Student: The target is the UPF0102 protein DMB42_05590 from Actinomycetes, possibly just one domain of it. Where does the starting nanobody sit on it?

Target sequence: MAPKDELGKQGEDLAAIYLEAKGMTILERNWRCRRGEIDIIAVDGQILVVVEVKTRSSRSHGTALESVNRAKLARLRMLAAKWLSAQSRSFGAVRIDVIALERFAGNFALRHIRGAI

Starting nanobody: QVQLQESGGGLVQPGGSLRLSCAASGFKLYDHISNWVRQAPEKGLEWVSAIEEEDSDIYYKDSVKGRFTVSRDNAKNTLYLQMNSLKPEDAAQYYCAKFEEEDGWVIIYRGQGTQVTVSS

Co-folded model of the target and the binder:
């Protein structure tokens, strides 16, 4: 397995574990349609939470996580709407979150940004 | 220094029971979210259960509800996982994991794991 694919898989696993440990339920992992993909779809009570997972292997840091790409956010909103159109269940709200992970002394450090706009 | 040490794994027949322990040192389990996670050979890491800080809430993965019980002995600083009605799909390396939250960051620590094997 390529090192990049292994790191990304570890990061997504840890993101899902974190969300579940916070009491959320994971509905989808790596959901795809013709228009793109969503890393994680979860529910937090009545809120549908679409999660973008970013994993870093280097010392890059700073505000890049807070400066989420505007085009990506718009894409995630469109993808969320497509996923919702196929569901019989309704949700009280939709939220987009970002989980960033990076290596820290043999472990992972995780930042959860709730409600990325 | 944060350390987590899992024990209690072994070989059990389907339907059997095991009790896993996780001894923690360098921090108090009561102050943090404590987790059991597992990894089967052909699968990634999978969350099993959590007990929140200060014994507030307990969560389980749907596939283990009613069969597994997590508990924490704060005096012994030890996390437990009682596993009943074990199935072959429960066979995995089991880890305890601690989330250390600081200023919007979470550092994820885990131990070396303990092996659970379920075979007839």
């Amino acid at each position: 397995m390529a090192p990049k694919d292994e790191l990304g898989k570890q990061g997504e696993d840890l993101a899902a574990i974190y969300l579940e440990a916070k009491g959320m339920t994971i509905l989808e992992r790596n959901w795809r349609c013709r228009r793109g993909e969503i890393d994680i779809i979860a529910v937090d009570g009545q809120i549908l939470v679409v999660v973008e997972v970013k994993t870093r292997s280097s010392r890059s840091h700073g505000t890049a996580l807070e400066s989420v790409n505007r085009a990506k956010l718009a894409r995630l909103r469109m993808l969320a709407a497509k996923w919702l159109s196929a569901q019989s269940r309704s949700f009280g709200a939709v939220r987009i979150d970002v989980i960033a992970l990076e290596r820290f002394a043999g472990n992972f450090a995780l930042r959860h940004i709730r409600g990325a706009i | 220094q944060v350390q987590l040490q899992e024990s209690g794994g072994g070989l059990v027949q389907p339907g059997g029971s095991l009790r896993l322990s996780c001894a923690a040192s360098g921090f108090k389990l009561y102050d943090h979210i404590s987790n059991w996670v597992r990894q089967a050979p052909e699968k990634g890491l999978e969350w099993v259960s959590a007990i929140e800080e200060e014994d507030s809430d307990i969560y389980y993965k749907d596939s283990v509800k009613g069969r597994f019980t997590v508990s924490r002995d704060n005096a012994k600083n030890t996390l437990y996982l009682q596993m009943n009605s074990l199935k072959p799909e429960d066979a995995a390396q089991y880890y305890c994991a601690k989330f250390e939250e600081e200023d919007g960051w979470v550092i994820i620590y885990r131990g070396q794991g303990t092996q659970v094997t379920v075979s007839s």

Tutor: It covers a helix and a neighbouring strand. Every structure and outcome here is computed, a prediction model's judgement of the interface rather than a measurement. Numbering is sequential along each chain, not by an antibody scheme.

The binder's framework residues Val37, Leu45 and Trp47 gather around target Ile17 on the helix, while binder Lys61 and Glu101 form salt bridges with target Glu20 and Lys22. The binder's CDR3 loop runs along the strand, making backbone hydrogen bonds with target Phe108 and Leu110. Each variant is compared with the reference, the best design so far.

Student: What do I33M and V106T do together?

Tutor: The variant ranks better and becomes the reference. In CDR1, Met33 rests on target Ala21, whereas Ile33 lies against Lys22. In CDR3, Thr106 keeps valine's backbone bond to target Leu110 but shifts its packing from that residue to target Tyr18. Threonine has valine's strand-friendly branching plus a hydroxyl, which may suit a tyrosine neighbour, though neither edit can be credited alone.

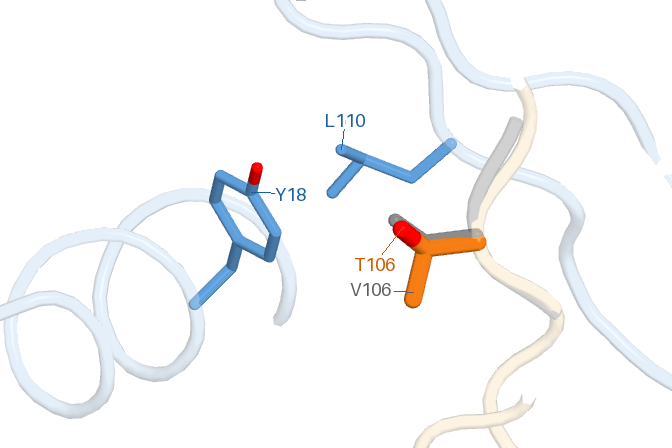
V106T beside target Tyr18 and Leu110, with the old side chain gray, the new one orange and target residues blue. These views use one predicted model apiece and draw its polar contacts as dashes; a bond that most other predictions lack is treated as absent in the text.

Student: How about I58L?

Tutor: It ranks about the same, so the reference stays. Neither side chain at this CDR2 position keeps contact with the target.

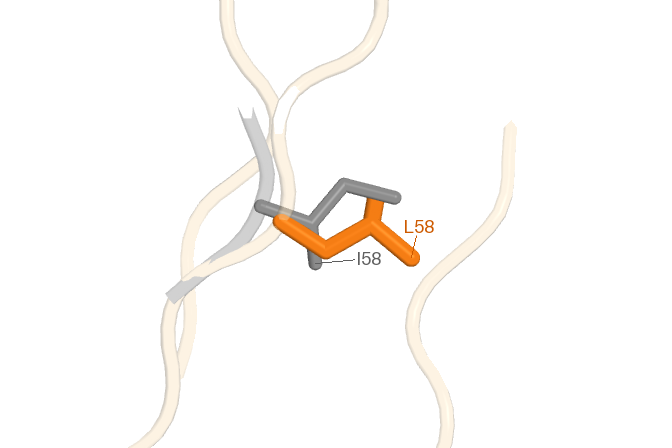
I58L, with no target residue close enough to draw.

Student: And F99Y with W105Q?

Tutor: That variant is far less likely to bind, by the model. In the reference, binder Phe99 covers target Tyr18 and Ala21, and binder Trp105 spreads over target Glu102, Ala109, Leu110 and Arg111. The variant cannot be placed reliably, so its contacts are unknown. Losing the broad indole ring may be responsible, as may adding a hydroxyl against the helix.

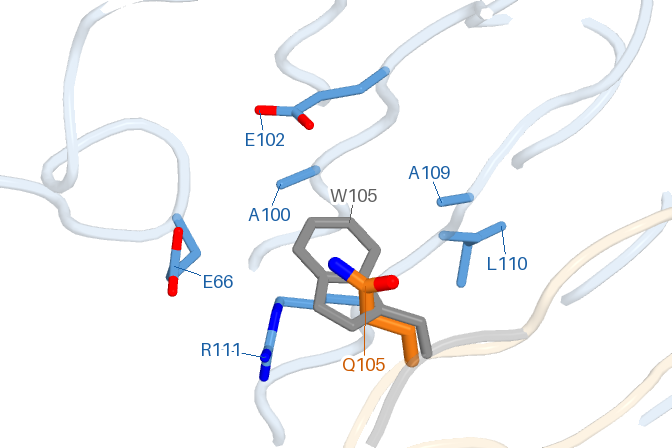
W105Q among target residues including Glu102, Ala109, Leu110 and Arg111.

Student: What happens with F99V, D103E, G104D and W105Y?

Tutor: They rank far worse, with no trustworthy bound arrangement. Binder Asp103 and Gly104 only graze the strand around target Arg111 in the reference, while Phe99 and Trp105 pack against helix and strand. Shrinking both aromatics plausibly weakens that packing, though replacing glycine could also strain the loop.

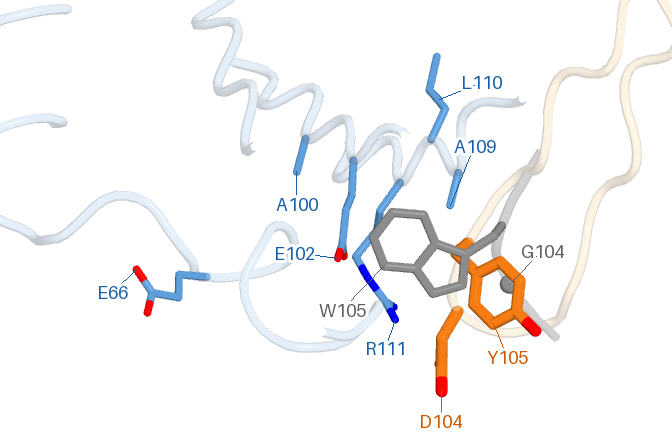
W105Y and G104D near target Glu102, Ala109, Leu110 and Arg111.

Student: What about D55E alone?

Tutor: It is expected to make little difference and is not kept. This CDR2 side chain stays acidic and has no lasting target contact at either length.

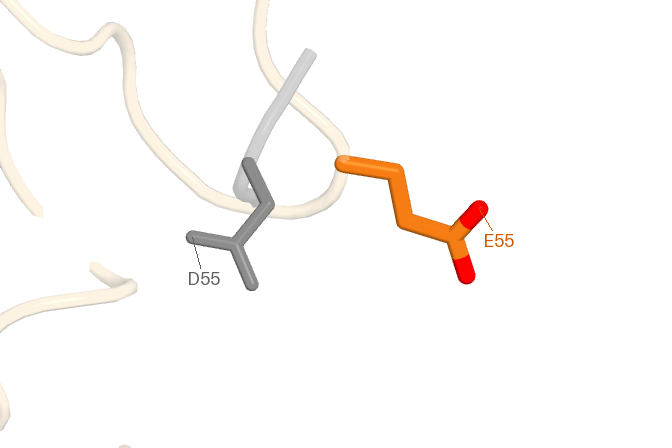
D55E, with no target residue within drawing range.

Student: How does I108T fare?

Tutor: This single edit is expected to hurt greatly. Binder Ile108 packs against target Leu14 and Leu110 while its backbone pairs with target Phe108, so it links helix and strand. With threonine, the model finds no convincing placement. A smaller, polar side chain probably fits poorly between those leucines.

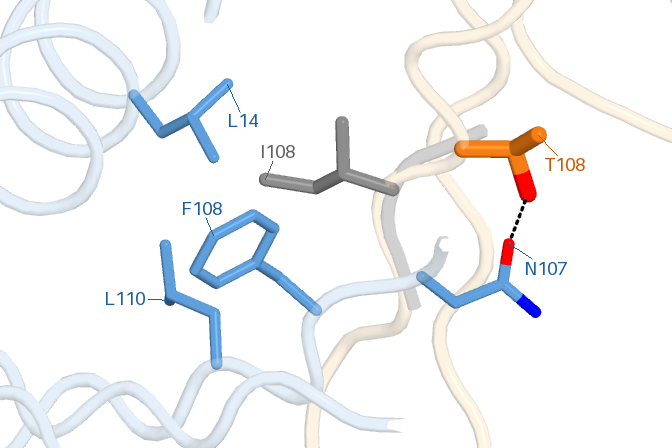
I108T with target Leu14, Asn107, Phe108 and Leu110.

Student: And W105D with I108Q?

Tutor: The pair ranks far worse, and the binder's position becomes uncertain. Aspartate cannot cover the strand as tryptophan does and might be repelled by target Glu102. Glutamine would bring an amide to the leucines that binder Ile108 touches. Either could explain the loss.

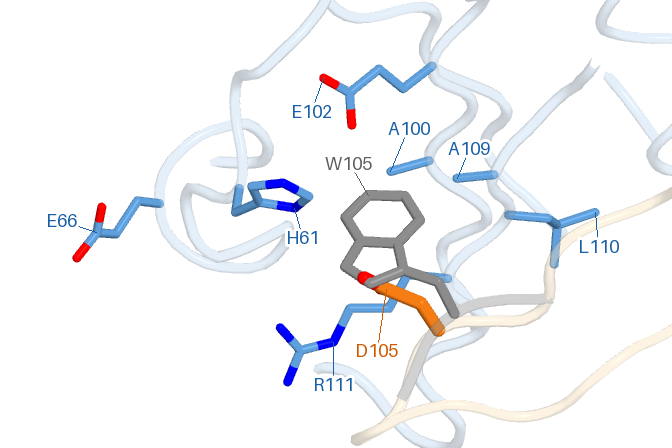
W105D with nearby target residues, including Glu102, Ala109, Leu110 and Arg111.

Student: What does I107N do?

Tutor: By the model, it makes the design more likely to bind, and it is carried forward. Binder Ile107 touches target Phe104 and Ala109; the new asparagine touches only Phe104. The contacts don't explain the gain, though a partly exposed position might favor a polar group.

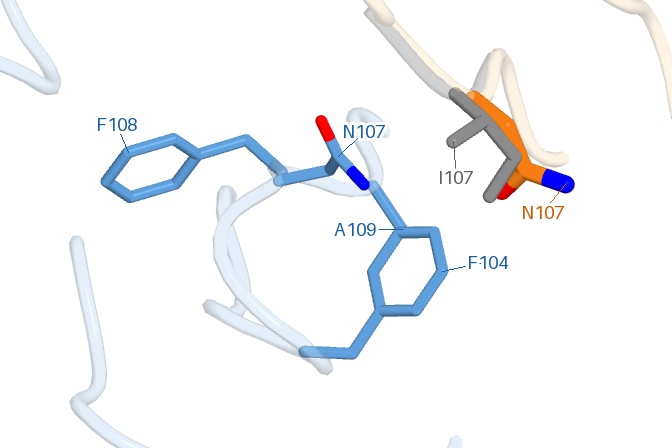
I107N beside target Phe104, Asn107, Phe108 and Ala109.

Student: How do D55E, D57T, F99W and N107L do as a group?

Tutor: They rank worse and are dropped. The CDR2 positions stay clear of the target. Binder Trp99 keeps phenylalanine's partners, target Tyr18 and Ala21, and Leu107 reaches target Ala109 as well as Phe104. Elsewhere, binder Glu101 loses its salt bridge to target Lys22, Thr106 leaves target Tyr18, and Leu45 leaves target Asp13. The larger ring may displace its neighbours, but returning a hydrophobic residue to binder position 107 could also matter.

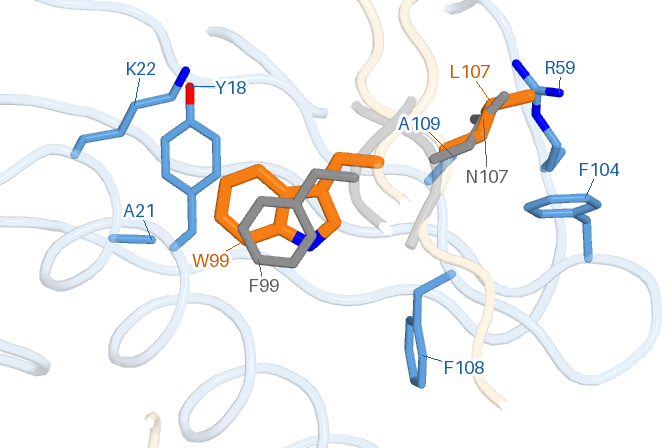
F99W and N107L with target residues including Tyr18, Ala21, Lys22, Phe104 and Ala109.

Student: What about N35Q combined with I108T?

Tutor: Binding is far less likely, by the model, which settles on no dependable pose. In the reference, CDR1 Asn35 merely brushes target Ala21. I108T already does large damage alone, probably by disrupting the leucine packing, and N35Q does not rescue it.

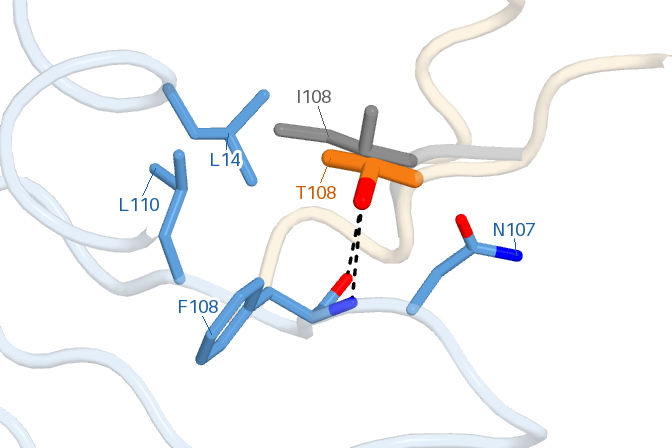
I108T near target Leu14, Asn107, Phe108 and Leu110.

Student: And E101Y, G104A, W105L and T106A?

Tutor: Together they are expected to hurt badly. These CDR3 edits remove the acid that pairs with target Lys22, a flexible glycine, the ring lying on the strand and the threonine against target Tyr18. No reliable complex emerges, so the blame cannot be divided.

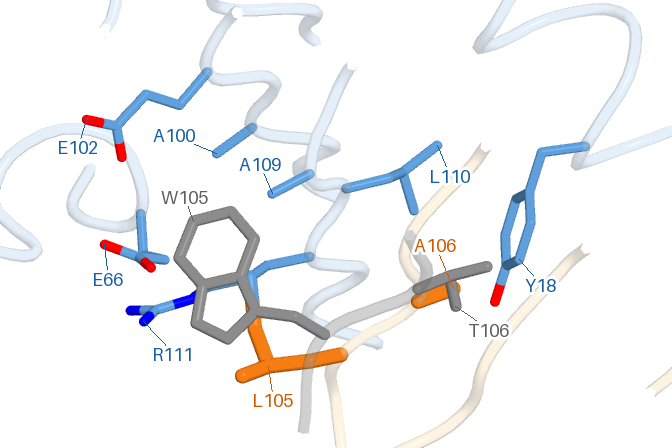
W105L and T106A with target residues including Tyr18, Glu102, Leu110 and Arg111.

Student: What comes of W105N with I108N?

Tutor: The variant ranks far worse and has no credible placement. Small amides replace hydrophobic side chains that both touch target Leu110 in the reference. Asparagine suits binder position 107, but apparently cannot supply the packing of this pair.

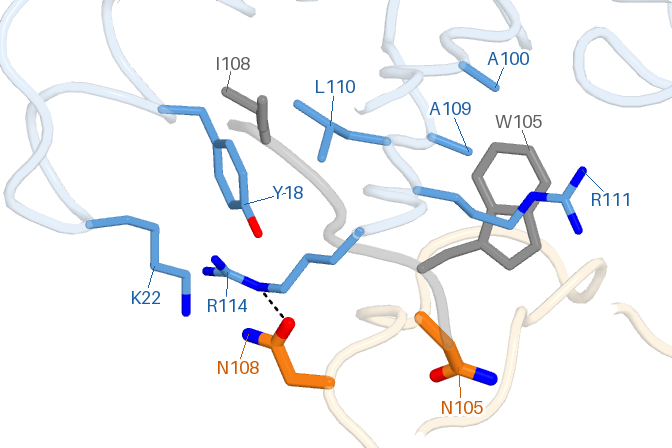
W105N and I108N with target residues including Tyr18, Ala109, Leu110 and Arg111.

Student: How about I108L and Y109A?

Tutor: They rank far worse. Binder Leu108 still reaches target Leu14, but loses target Leu110 and the backbone bond to target Phe108. Binder Ala109 gives up the tyrosine's contacts with target Phe104 and Asn107. New contacts appear, such as a backbone hydrogen bond from binder Gly104 to target Arg111, while some framework packing and the bridge to target Lys22 disappear. Shape at binder position 108 may matter as well as hydrophobicity, although the missing tyrosine could equally be the cause.

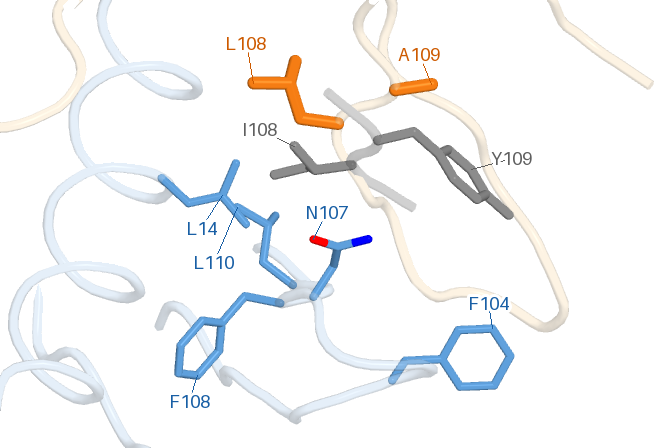
I108L and Y109A beside target Leu14, Phe104, Asn107, Phe108 and Leu110.

Student: What is the effect of W105Y with T106S?

Tutor: By the model, the design becomes much less likely to bind. Binder Tyr105 retains target Ala109 and Arg111 but not Glu102 or Leu110. Ser106 keeps the backbone bond yet loses target Tyr18, and binder Asn107 comes off target Phe104. Both edits are conservative, but each trims a side chain, which suggests that backbone pairing needs enough bulk around it.

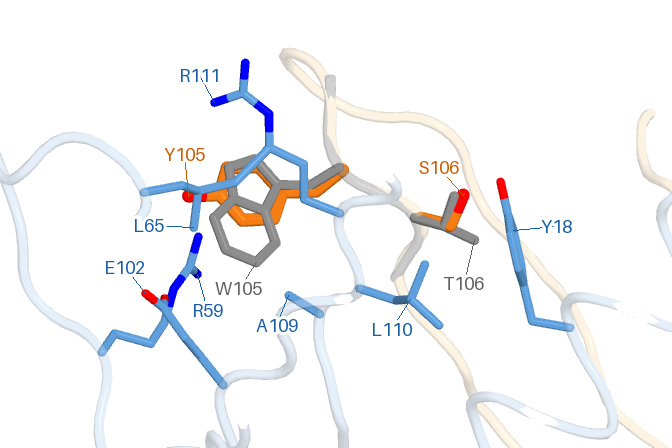
W105Y and T106S with target residues including Tyr18, Glu102, Ala109, Leu110 and Arg111.

Student: And D31T, E53G, E54P and D103G?

Tutor: These are expected to help, and all four enter the reference. Binder positions 31, 53 and 54, in CDR1 and CDR2, have no stable target contact before or after. Gly103 now just grazes target Arg111, and binder Leu45 gains a backbone hydrogen bond to target Arg29. Every edit removes a negative charge, and glycine and proline alter loop flexibility, so the benefit may be indirect. None is isolated.

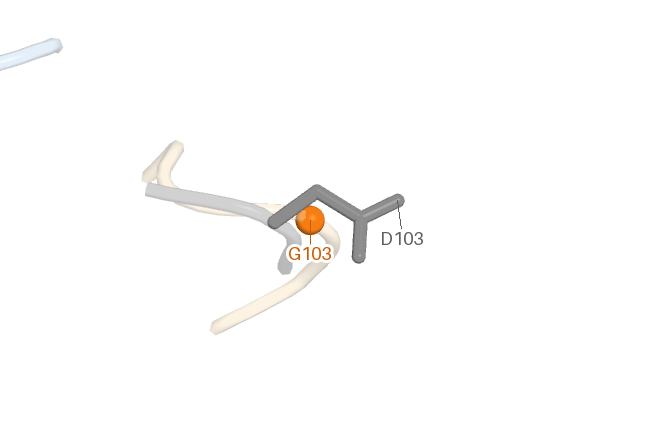
D103G, with no target residue near enough to show.

Student: What do Y30E and S56G change?

Tutor: The ranking hardly moves, so the reference stands. Neither binder position engages the target before or after. Binder Phe99 picks up a contact with target Ile17, with no evident benefit.

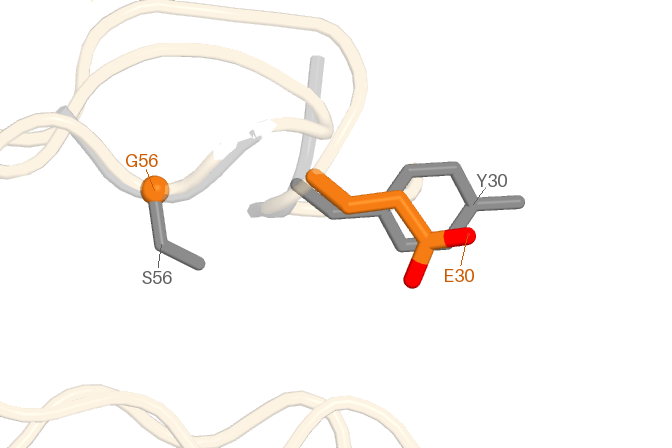
Y30E and S56G, with no target residue close enough to appear.

Student: How does M33Y with G104Y fare?

Tutor: It ranks worse and is not kept. Binder Tyr104 packs against target Arg111, which glycine only skims, but Tyr33 hardly reaches target Ala21, where methionine packs. The ring may fit the helix poorly, or the loop may need glycine's flexibility.

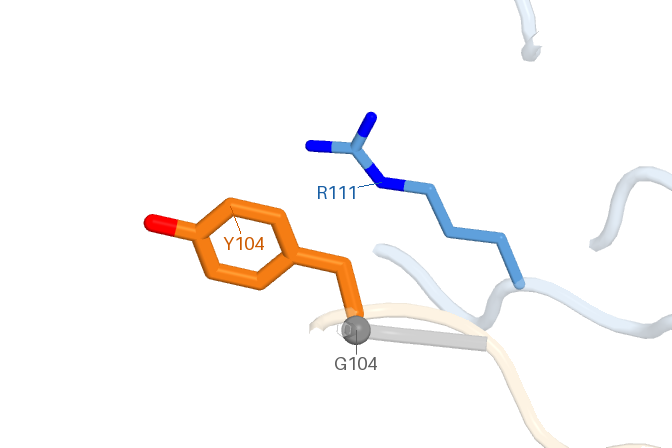
G104Y beside target Arg111.

Student: Which design is best overall?

Tutor: The one carrying D31T, I33M, E53G, E54P, D103G, V106T and I107N. It ranks far better than the start, and its interface is predicted with confidence.

Final nanobody: QVQLQESGGGLVQPGGSLRLSCAASGFKLYTHMSNWVRQAPEKGLEWVSAIEGPDSDIYYKDSVKGRFTVSRDNAKNTLYLQMNSLKPEDAAQYYCAKFEEEGGWTNIYRGQGTQVTVSS

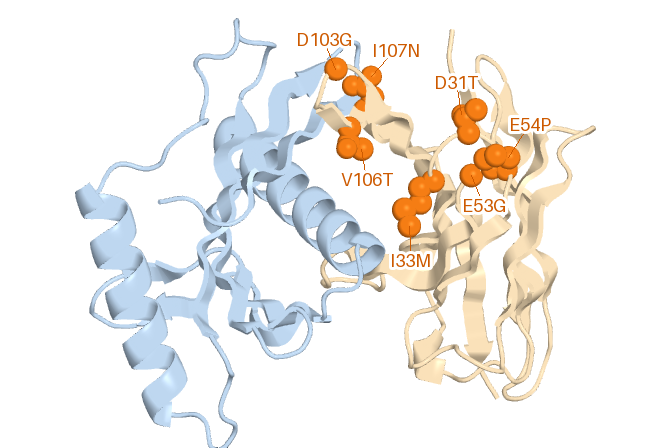
The whole final complex, with the target pale blue, the binder pale orange and side chains that differ from the start as orange spheres.

Student: So what does this target want from a binder?

Tutor: The predictions favor a CDR3 that pairs its backbone with target Phe108 and Leu110 and packs closely around them. The clearest case is binder Ile108, a branched hydrophobic residue against target Leu14 and Leu110. Binder Trp105 also appears central: every variant replacing it ranks far worse, though each carries other edits. The favored binder has aromatics at Phe99 and Tyr109, threonine at 106 and a polar asparagine at 107.

On the helix, it sets Met33 against target Ala21, keeps its unedited hydrophobic framework around target Ile17, and pairs Lys61 and Glu101 with target Glu20 and Lys22. Fewer acids in the surrounding loops may help. The predictions argue against small or polar replacements at binder positions 105 and 108, and for caution with extra bulk at 33, 99 and 104, since an added contact need not improve the whole interface.